# A nanobody on the acidic loop of Ypar27

The nanobody covers a strongly acidic loop of Ypar27, a protein from Gammaproteobacteria, along with neighbouring strands and the edge of a helix. All structures and changes in binding described here come from computation, and none has been measured.

Target sequence, possibly one domain of the protein: MGRYDGPHFSTENEDVVSIWVATCPLTEIPDEYFEDNHDENDDTPFNQFSSDFGFGYYDHDLVEANRSENSKATSLTELLQPMSYSQSFLAKATQLADSLQIKESSYIFILYNFKYCQKTTGISESKYMRFLGVFPYVRAS

Starting nanobody: QVQLQESGGGLVQPGGSLRLSCAASGSISSIYSMGWYRQPPGKQREWVATITRDGTIEYADSVKGRFAISRDNAKNTVYLQMNDLKPEDTAVYYCNAYKRGIYSWGQGTQVTVSS

Predicted structure:
């Protein structure tokens, strides 16, 4: 049995957040999409999400997510505002989203201290999710 | 977020049995899966067993045939029956719940298998 030999994007010394947004209603995303598979005898990614985006591992303790109140998409501002340290990245994230014509979503998935590199993987979108970007954040003191 | 509380740990001799319980705040019917992990002394947390909402069950190879996971929706509780315990089963056992990308964890319960 080998270890996952693809890229690793977790970072110890850089406070950045990587943000993904759903491109479909949350009800169309399989419930298990982000659930770890438990194949102890295989060198496979954590789950289907990490497989779709070309990496193996992330820290579950550094995950935040949010959803709209129903199956209807809502603004990224509303989804991102409650996230930890959002004051330090919200404006940049929404500005980038506007430039990409991403105005709304039903669900966001955020990895803290994780610096996804689309150039390395060649992947910006799966069937269900689109990578928005990487943004520095500032911890409150 | 779901709040989880484990109980049932303790000291047991090799070959003995324990039953762990994990009580959840609120209904577990909306949670996709619940499971057990353990952290042996000086080692990383490792997966033990998972039971999904529809009743699908999976076990780590190291515990198959000795451990049984079950759920009681009326009590919002998941159980881990541990039989034929071995010294290598010594660990802090954590219950978890998975829903829509988020894992929630209990504080853990200590299991010590020692003669």
């Amino acid at each position: 049995m080998g270890r996952y030999d693809g890229p690793h994007f977790s970072t110890e010394n850089e406070d950045v957040v990587s943000i993904w947004v759903a491109t479909c209603p949350l009800t169309e995303i399989p419930d298990e999409y982000f659930e770890d598979n438990h194949d102890e005898n295989d060198d496979t990614p954590f789950n289907q999400f990490s497989s779709d985006f070309g990496f193996g591992y992330y820290d579950h303790d550094l995950v935040e997510a949010n959803r709209s109140e129903n199956s209807k998409a809502t603004s990224l501002t509303e989804l991102l505002q409650p996230m930890s340290y959002s004051q330090s990245f919200l404006a940049k994230a929404t500005q980038l989203a506007d430039s990409l014509q991403i105005k709304e979503s039903s669900y966001i998935f955020i990895l803290y201290n994780f610096k996804y590199c689309q150039k390395t993987t060649g992947i910006s979108e799966s069937k269900y999710m689109r990578f928005l970007g990487v943004f520095p954040y500032v911890r409150a003191s | 977020q779901v709040q989880l509380q484990e109980s049932g740990g303790g000291l047991v001799q090799p070959g003995g049995s324990l039953r762990l319980s994990c009580a959840a705040s609120g209904s577990i019917s909306s949670i996709y899966s619940m499971g057990w992990y353990r952290q042996p002394p000086g080692k990383q947390r490792e997966w033990v067993a998972t039971i999904t909402r529809d009743g699908t069950i999976e076990y780590a190879d190291s515990v198959k045939g000795r451990f049984a996971i079950s759920r009681d929706n009326a009590k919002n509780t998941v159980y881990l029956q541990m039989n034929d315990l071995k010294p290598e089963d010594t660990a802090v056992y954590y219950c978890n719940a998975y829903k829509r990308g988020i894992y929630s964890w209990g504080q853990g319960t200590q299991v010590t298998v020692s003669s």

Numbering runs sequentially along each chain and follows no antibody scheme. Each variant is built on, and compared with, the template, meaning the best design so far.

## CDR1 and the acidic loop

The first swap is S33Q, in CDR1, where the serine hydrogen-bonds to target E35. With S33Q in place, predicted binding falls sharply. The variant has no reliable bound pose, so its contacts are unknown. Glutamine can also donate a hydrogen bond, but may be too long to do so from here. The starting design remains the template.

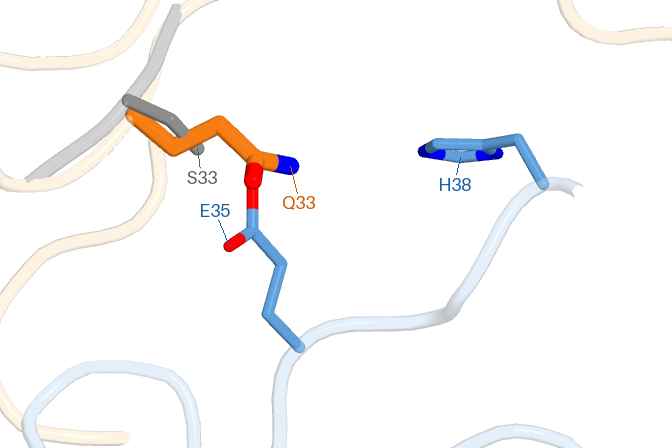
S33Q laid onto the template's pose near target E35 and H38, with the old side chain gray, the new one orange and target residues blue. Each close-up shows one of several predicted models, with close polar atoms joined by dashes; a bond that most other predictions lack is treated as absent in the text.

Y32H changes the neighbouring tyrosine, which rests against target D31, E32 and E35. As a result of Y32H, much of the predicted affinity is lost. No dependable complex emerges, and the swap is dropped. The smaller imidazole ring may cover this stretch of loop too poorly.

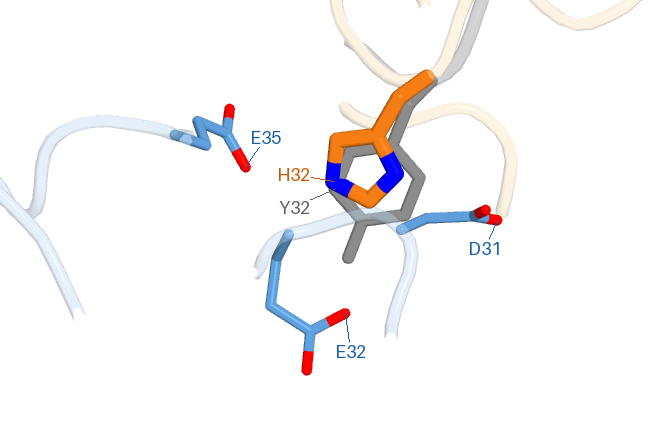
Y32H laid onto the template's pose, beside target D31, E32 and E35.

## CDR3 between the loop and the strands

Y98K replaces a CDR3 tyrosine that hydrogen-bonds to the backbone of target D31, F34 and E35 and lies against the latter two. Should Y98K be made, recognition of the target is expected to deteriorate severely. The binding mode becomes uncertain, and Y98 stays. A positive charge looks suitable for an acidic loop, but a flexible lysine probably cannot replace a rigid ring that holds a hydroxyl against the backbone.

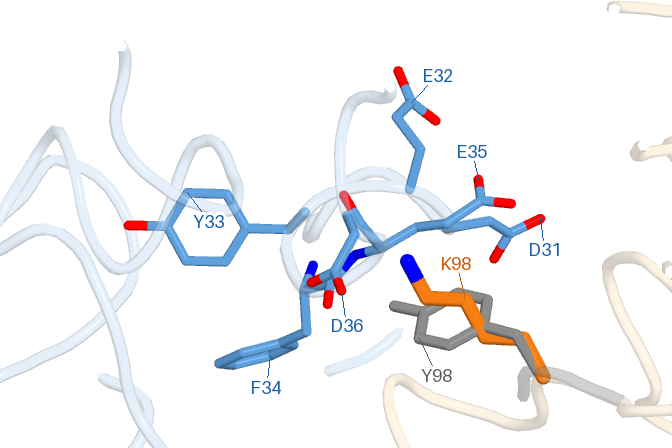
Y98K laid onto the template's pose, with target residues D31 through D36.

G101L adds a side chain in CDR3 where glycine only grazes target F34, V63, Y107 and F109. Under G101L, modelled binding is better, and this variant becomes the template. The leucine nestles against target L26, I29, D31, F34 and Y107, and its backbone hydrogen-bonds to Y107, a bond that binder R100 gives up. Filling this largely hydrophobic space is the likely benefit.

Elsewhere, framework Y37 gains a hydrogen bond to target D36, and framework R45 a salt bridge to target D61. Binder R53 loses its salt bridge to target D31, and binder Y32 its contact with target E32.

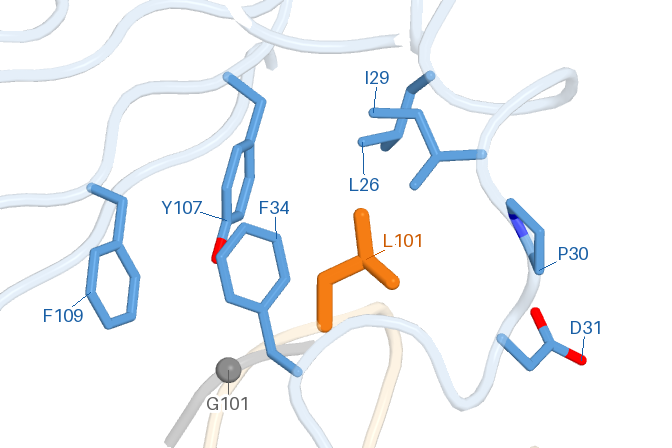
G101L among target L26, I29, D31, F34 and Y107.

K99E reverses the charge of a CDR3 residue that only brushes target R67. With K99E in place, predicted binding rises, and the swap joins G101L in the template. The glutamate also makes little contact in this model, while binder Y37 loses packing against target D36 and binder T50 a hydrogen bond to target H38. These contacts do not explain the gain, though a negative charge plausibly suits the nearby arginine better.

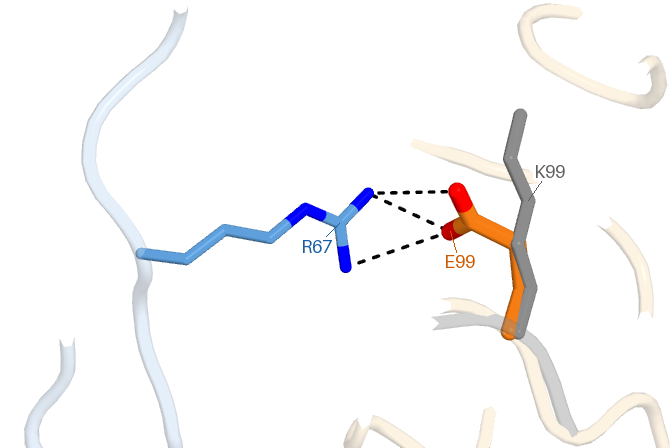
K99E beside target R67.

Y103N alters a CDR3 tyrosine that leans on target E35, D36 and H60 and hydrogen-bonds to the D36 backbone. As a result of Y103N, a large share of the computed affinity is lost, so Y103 stays. The asparagine merely skims target F34, and binder I102 loses contact with target Y107. New contacts from binder Q44 to target Y57 and binder T50 to target H38 do not compensate. Asparagine seems too short to span the space the ring occupies.

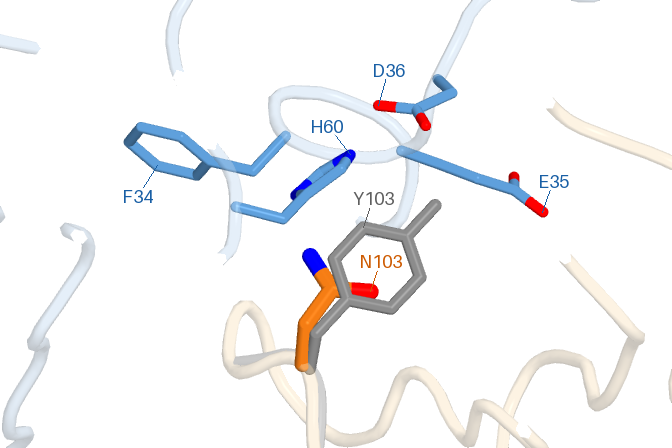
Y103N with target F34, E35, D36 and H60.

Y98F/E99K removes the hydroxyl through which binder Y98 bonds to the loop backbone, and restores lysine at position 99, where glutamate lightly touches target R67. Should both swaps be made, predicted recognition deteriorates greatly. No trustworthy pose is found, and neither is kept. The previous template holds its pose with K99 and differs from this variant only at position 98, which points to the missing hydroxyl as the main cause.

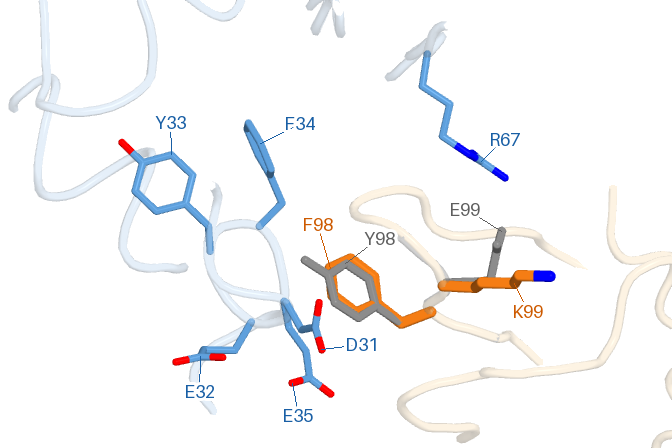
Y98F/E99K with target D31 through E35 and R67.

Y98W puts a larger aromatic in place of the same tyrosine, which in this template lies against target D31, E32, F34 and E35. Under Y98W, modelled binding is far worse, and the template is unchanged. The nanobody has no well-defined placement. Tryptophan offers both a ring and a donor, but its shape probably puts that donor in the wrong place.

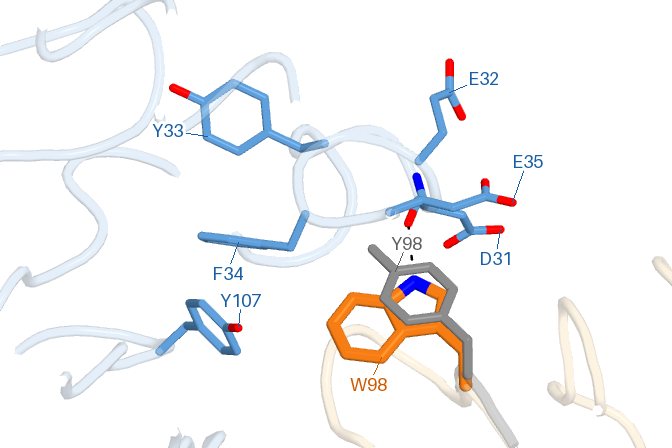
Y98W with target D31 through E35 and Y107.

## CDR2 beside target E35 and H38

T52K/E58Y changes two CDR2 residues: the threonine has no consistent target contact, and the glutamate is only marginally in touch with target H38. With T52K/E58Y in place, predicted binding rises, and both enter the template. K52 forms a salt bridge with target E35, while Y58 settles against target H38. Binder T50 also packs and hydrogen-bonds with that histidine, although binder Y103 loses packing against target D36. Charge pairing and ring contact could each help, and this variant cannot separate them.

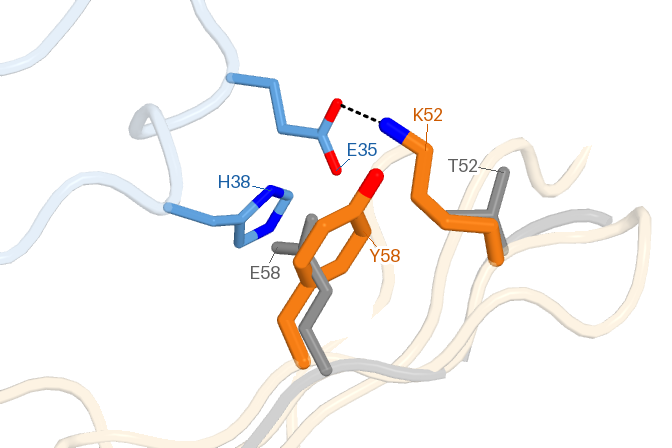
T52K/E58Y with target E35 and H38.

## Around the loop from CDR3 to CDR1

L101N puts a polar side chain of similar size where the binder's leucine meets target L26, I29, D31, F34 and Y107. As a result of L101N, computed affinity is neither clearly gained nor lost, and the template keeps leucine. Asparagine retains the contacts with target L26, F34 and Y107, including the backbone bond, and trades those with I29 and D31 for a hydrogen bond to the P30 backbone. Occupying this space may therefore matter more than being strictly hydrophobic.

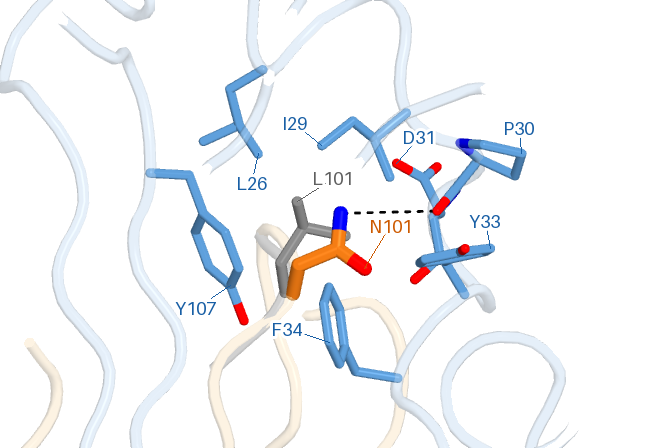
L101N among target L26, I29, P30, F34 and Y107.

Y58E/Y98D replaces two binder tyrosines, one against target H38 and the other bonded to the loop backbone. Should Y58E/Y98D be made, recognition is predicted to deteriorate drastically. The complex cannot be modelled with confidence, and both swaps are discarded. Earlier templates tolerate E58, so suspicion falls on D98, which has no ring, normally donates no side-chain hydrogen bond, and adds negative charge beside an acidic loop.

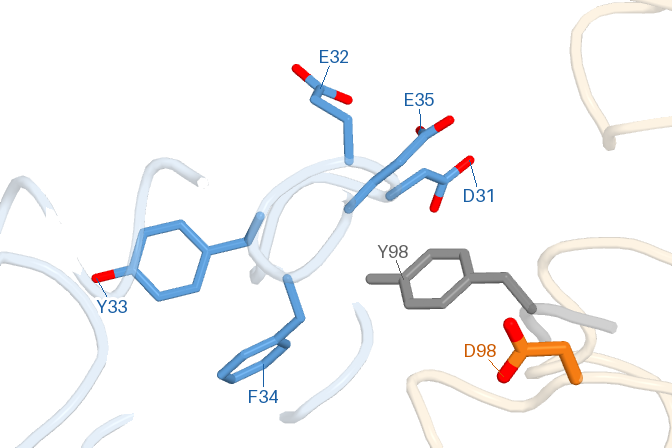
Y98D with target residues D31 through E35.

S33I puts a branched hydrocarbon in place of the CDR1 serine that hydrogen-bonds to target E35. Under S33I, modelled binding is worse, so serine stays. Isoleucine touches E35 but cannot bond to it. Binder Y32 loses contact with target E32 and E35, and binder T50 its packing against target H38, while binder Y103 regains target D36. Together with S33Q, this suggests that the position needs a side chain that is both small and polar.

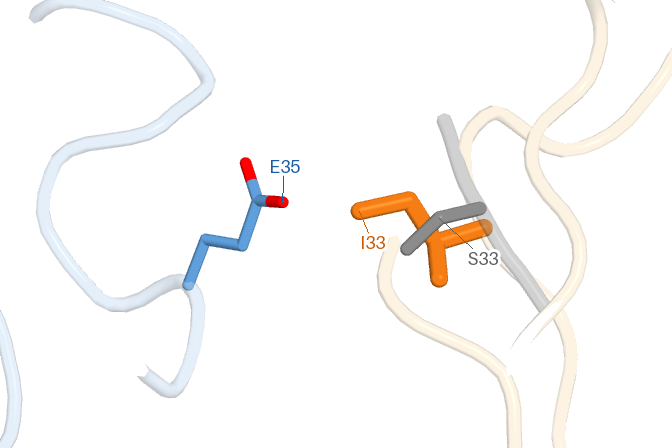
S33I beside target E35.

R100N/I102A changes the strand-facing part of CDR3. Binder R100 lies against target R67 and bonds to it through the backbone, despite their like charges, while binder I102 covers target A65, N66, R67 and Y107. With R100N/I102A in place, predicted binding stays about level, and the template stands. N100 touches and hydrogen-bonds to R67, A102 has no lasting contact, and binder L101 loses target L26. Relief of repulsion may offset the lost packing, or both swaps may matter little.

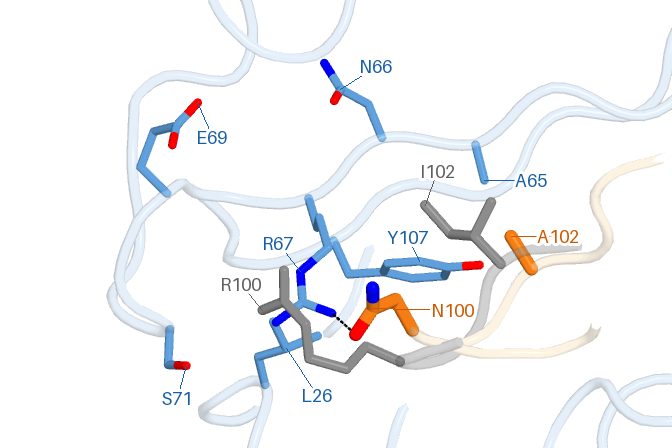
R100N/I102A with target L26, A65, N66, R67 and Y107.

Y98D/L101F pairs aspartate at the backbone-bonding tyrosine with a ring in place of the leucine beside target L26, I29 and F34. As a result of Y98D/L101F, predicted affinity drops steeply. No credible pose remains, and the pair is set aside. Losing Y98 could account for this alone, so the effect of F101 is unknown.

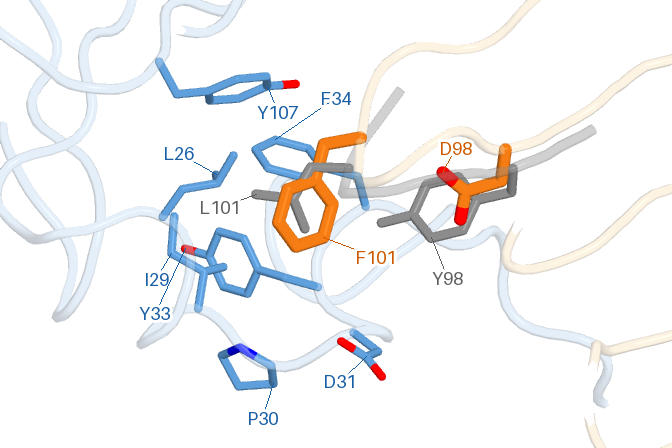
Y98D/L101F with target L26, I29, D31, F34 and Y107.

## The side chains surrounding target E35

K52R exchanges one positive residue for another at the CDR2 salt bridge to target E35. Should K52R be made, modelled recognition continues essentially unaltered, and the template keeps lysine. Arginine forms the same bridge, and binder Y103 picks up packing against target D36. Either long, positive side chain appears to fit.

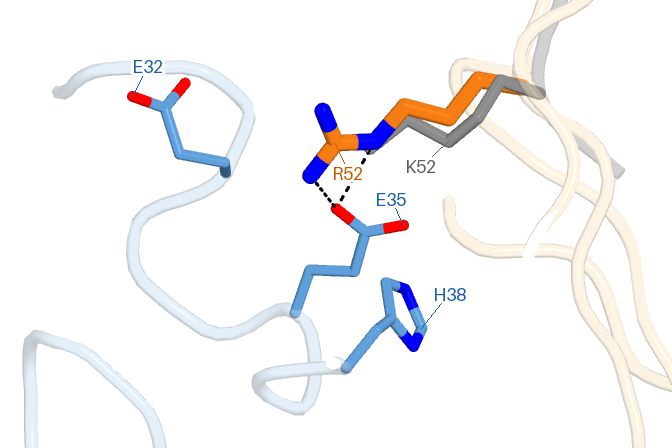
K52R with target E32, E35 and H38.

Y103S shortens the binder tyrosine that lies against target E35 and H60 and bonds to the D36 backbone. Under Y103S, computed binding is worse, and Y103 is retained. Serine makes no persistent target contact. As with asparagine, a short polar group seems unable to replace the ring's reach, though the contacts do not explain why serine costs less.

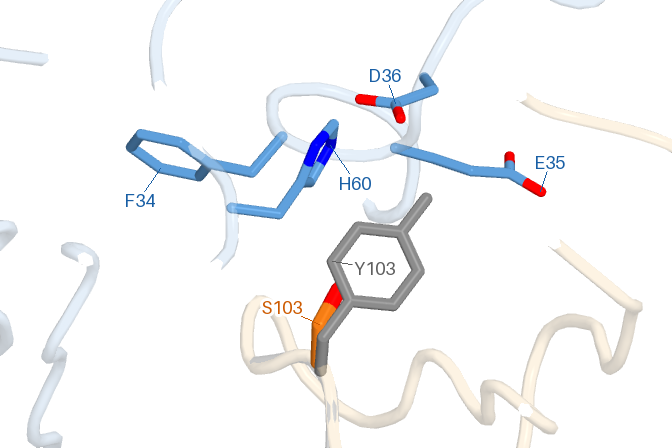
Y103S with target F34, E35, D36 and H60.

Y98G/Y103R replaces both CDR3 tyrosines that touch target E35 and bond to the loop backbone. With Y98G/Y103R in place, predicted binding falls heavily. The variant finds no convincing pose and is not carried forward. Glycine leaves nothing to make the side-chain bonds of Y98, a likely cause that prevents any separate verdict on R103.

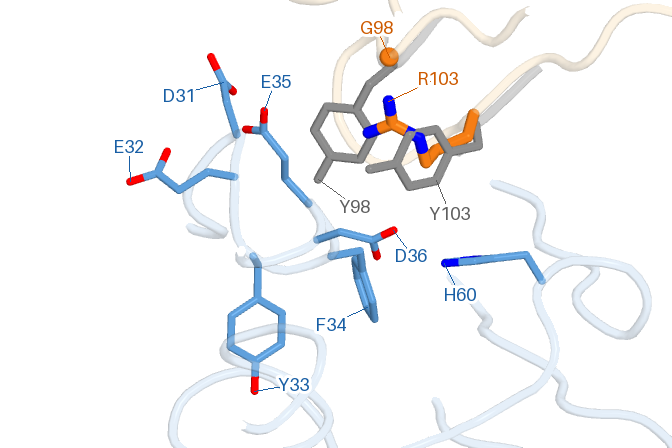
Y98G/Y103R with target D31 through D36 and H60.

Y98R/R100Q places arginine at the tyrosine bonded to the backbone of target D31, F34 and E35, and neutralizes the binder arginine beside target R67. As a result of Y98R/R100Q, a great deal of predicted affinity is lost. The pose is unresolved, and the template stands. Neutral asparagine at position 100 is tolerated alongside I102A, so Y98R is the likelier cause, echoing Y98K.

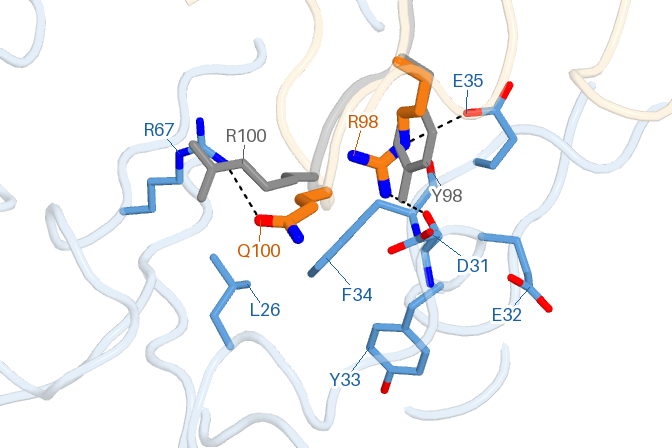
Y98R/R100Q with target L26, D31 through E35 and R67.

## The assembled interface

The best design carries T52K/E58Y/K99E/G101L and is predicted to bind far better than the start. Its interface is modelled with confidence, and in this model binder E99 does form a salt bridge with target R67. The framework contributes too, with Y37, Q44, R45, W47 and W105 meeting target D36, D59, D61, H38 and H60, respectively.

Best design: QVQLQESGGGLVQPGGSLRLSCAASGSISSIYSMGWYRQPPGKQREWVATIKRDGTIYYADSVKGRFAISRDNAKNTVYLQMNDLKPEDTAVYYCNAYERLIYSWGQGTQVTVSS

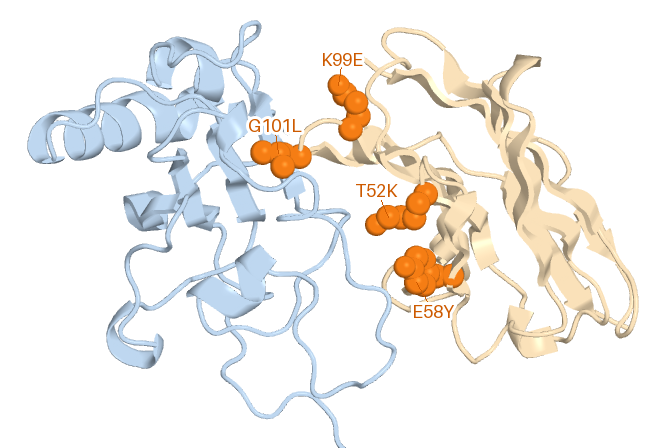
The whole final complex, with the target pale blue, the binder pale orange and the side chains that differ from the start as orange spheres.

## What Ypar27 wants from a binder

The predictions favor gripping the target loop from D31 to D36 with tyrosines at binder positions 32, 98 and 103, the latter two bonding to its backbone. Y98 looks least replaceable, since every variant without it loses a reliable pose. Target E35 suits a small donor, serine, at binder position 33, and accepts lysine or arginine at 52. Tyrosine at 58, against target H38, is favored in combination with K52.

They also favor a medium-sized side chain, leucine or asparagine, at binder position 101 beside target L26, F34 and Y107, and glutamate over lysine at 99 near target R67. Binder positions 100 and 102 appear more forgiving, though they are tested together.

The predictions argue against bulk at binder position 33, histidine at 32, short side chains at 103, and trading Y98 for a positive charge simply because the target surface is acidic.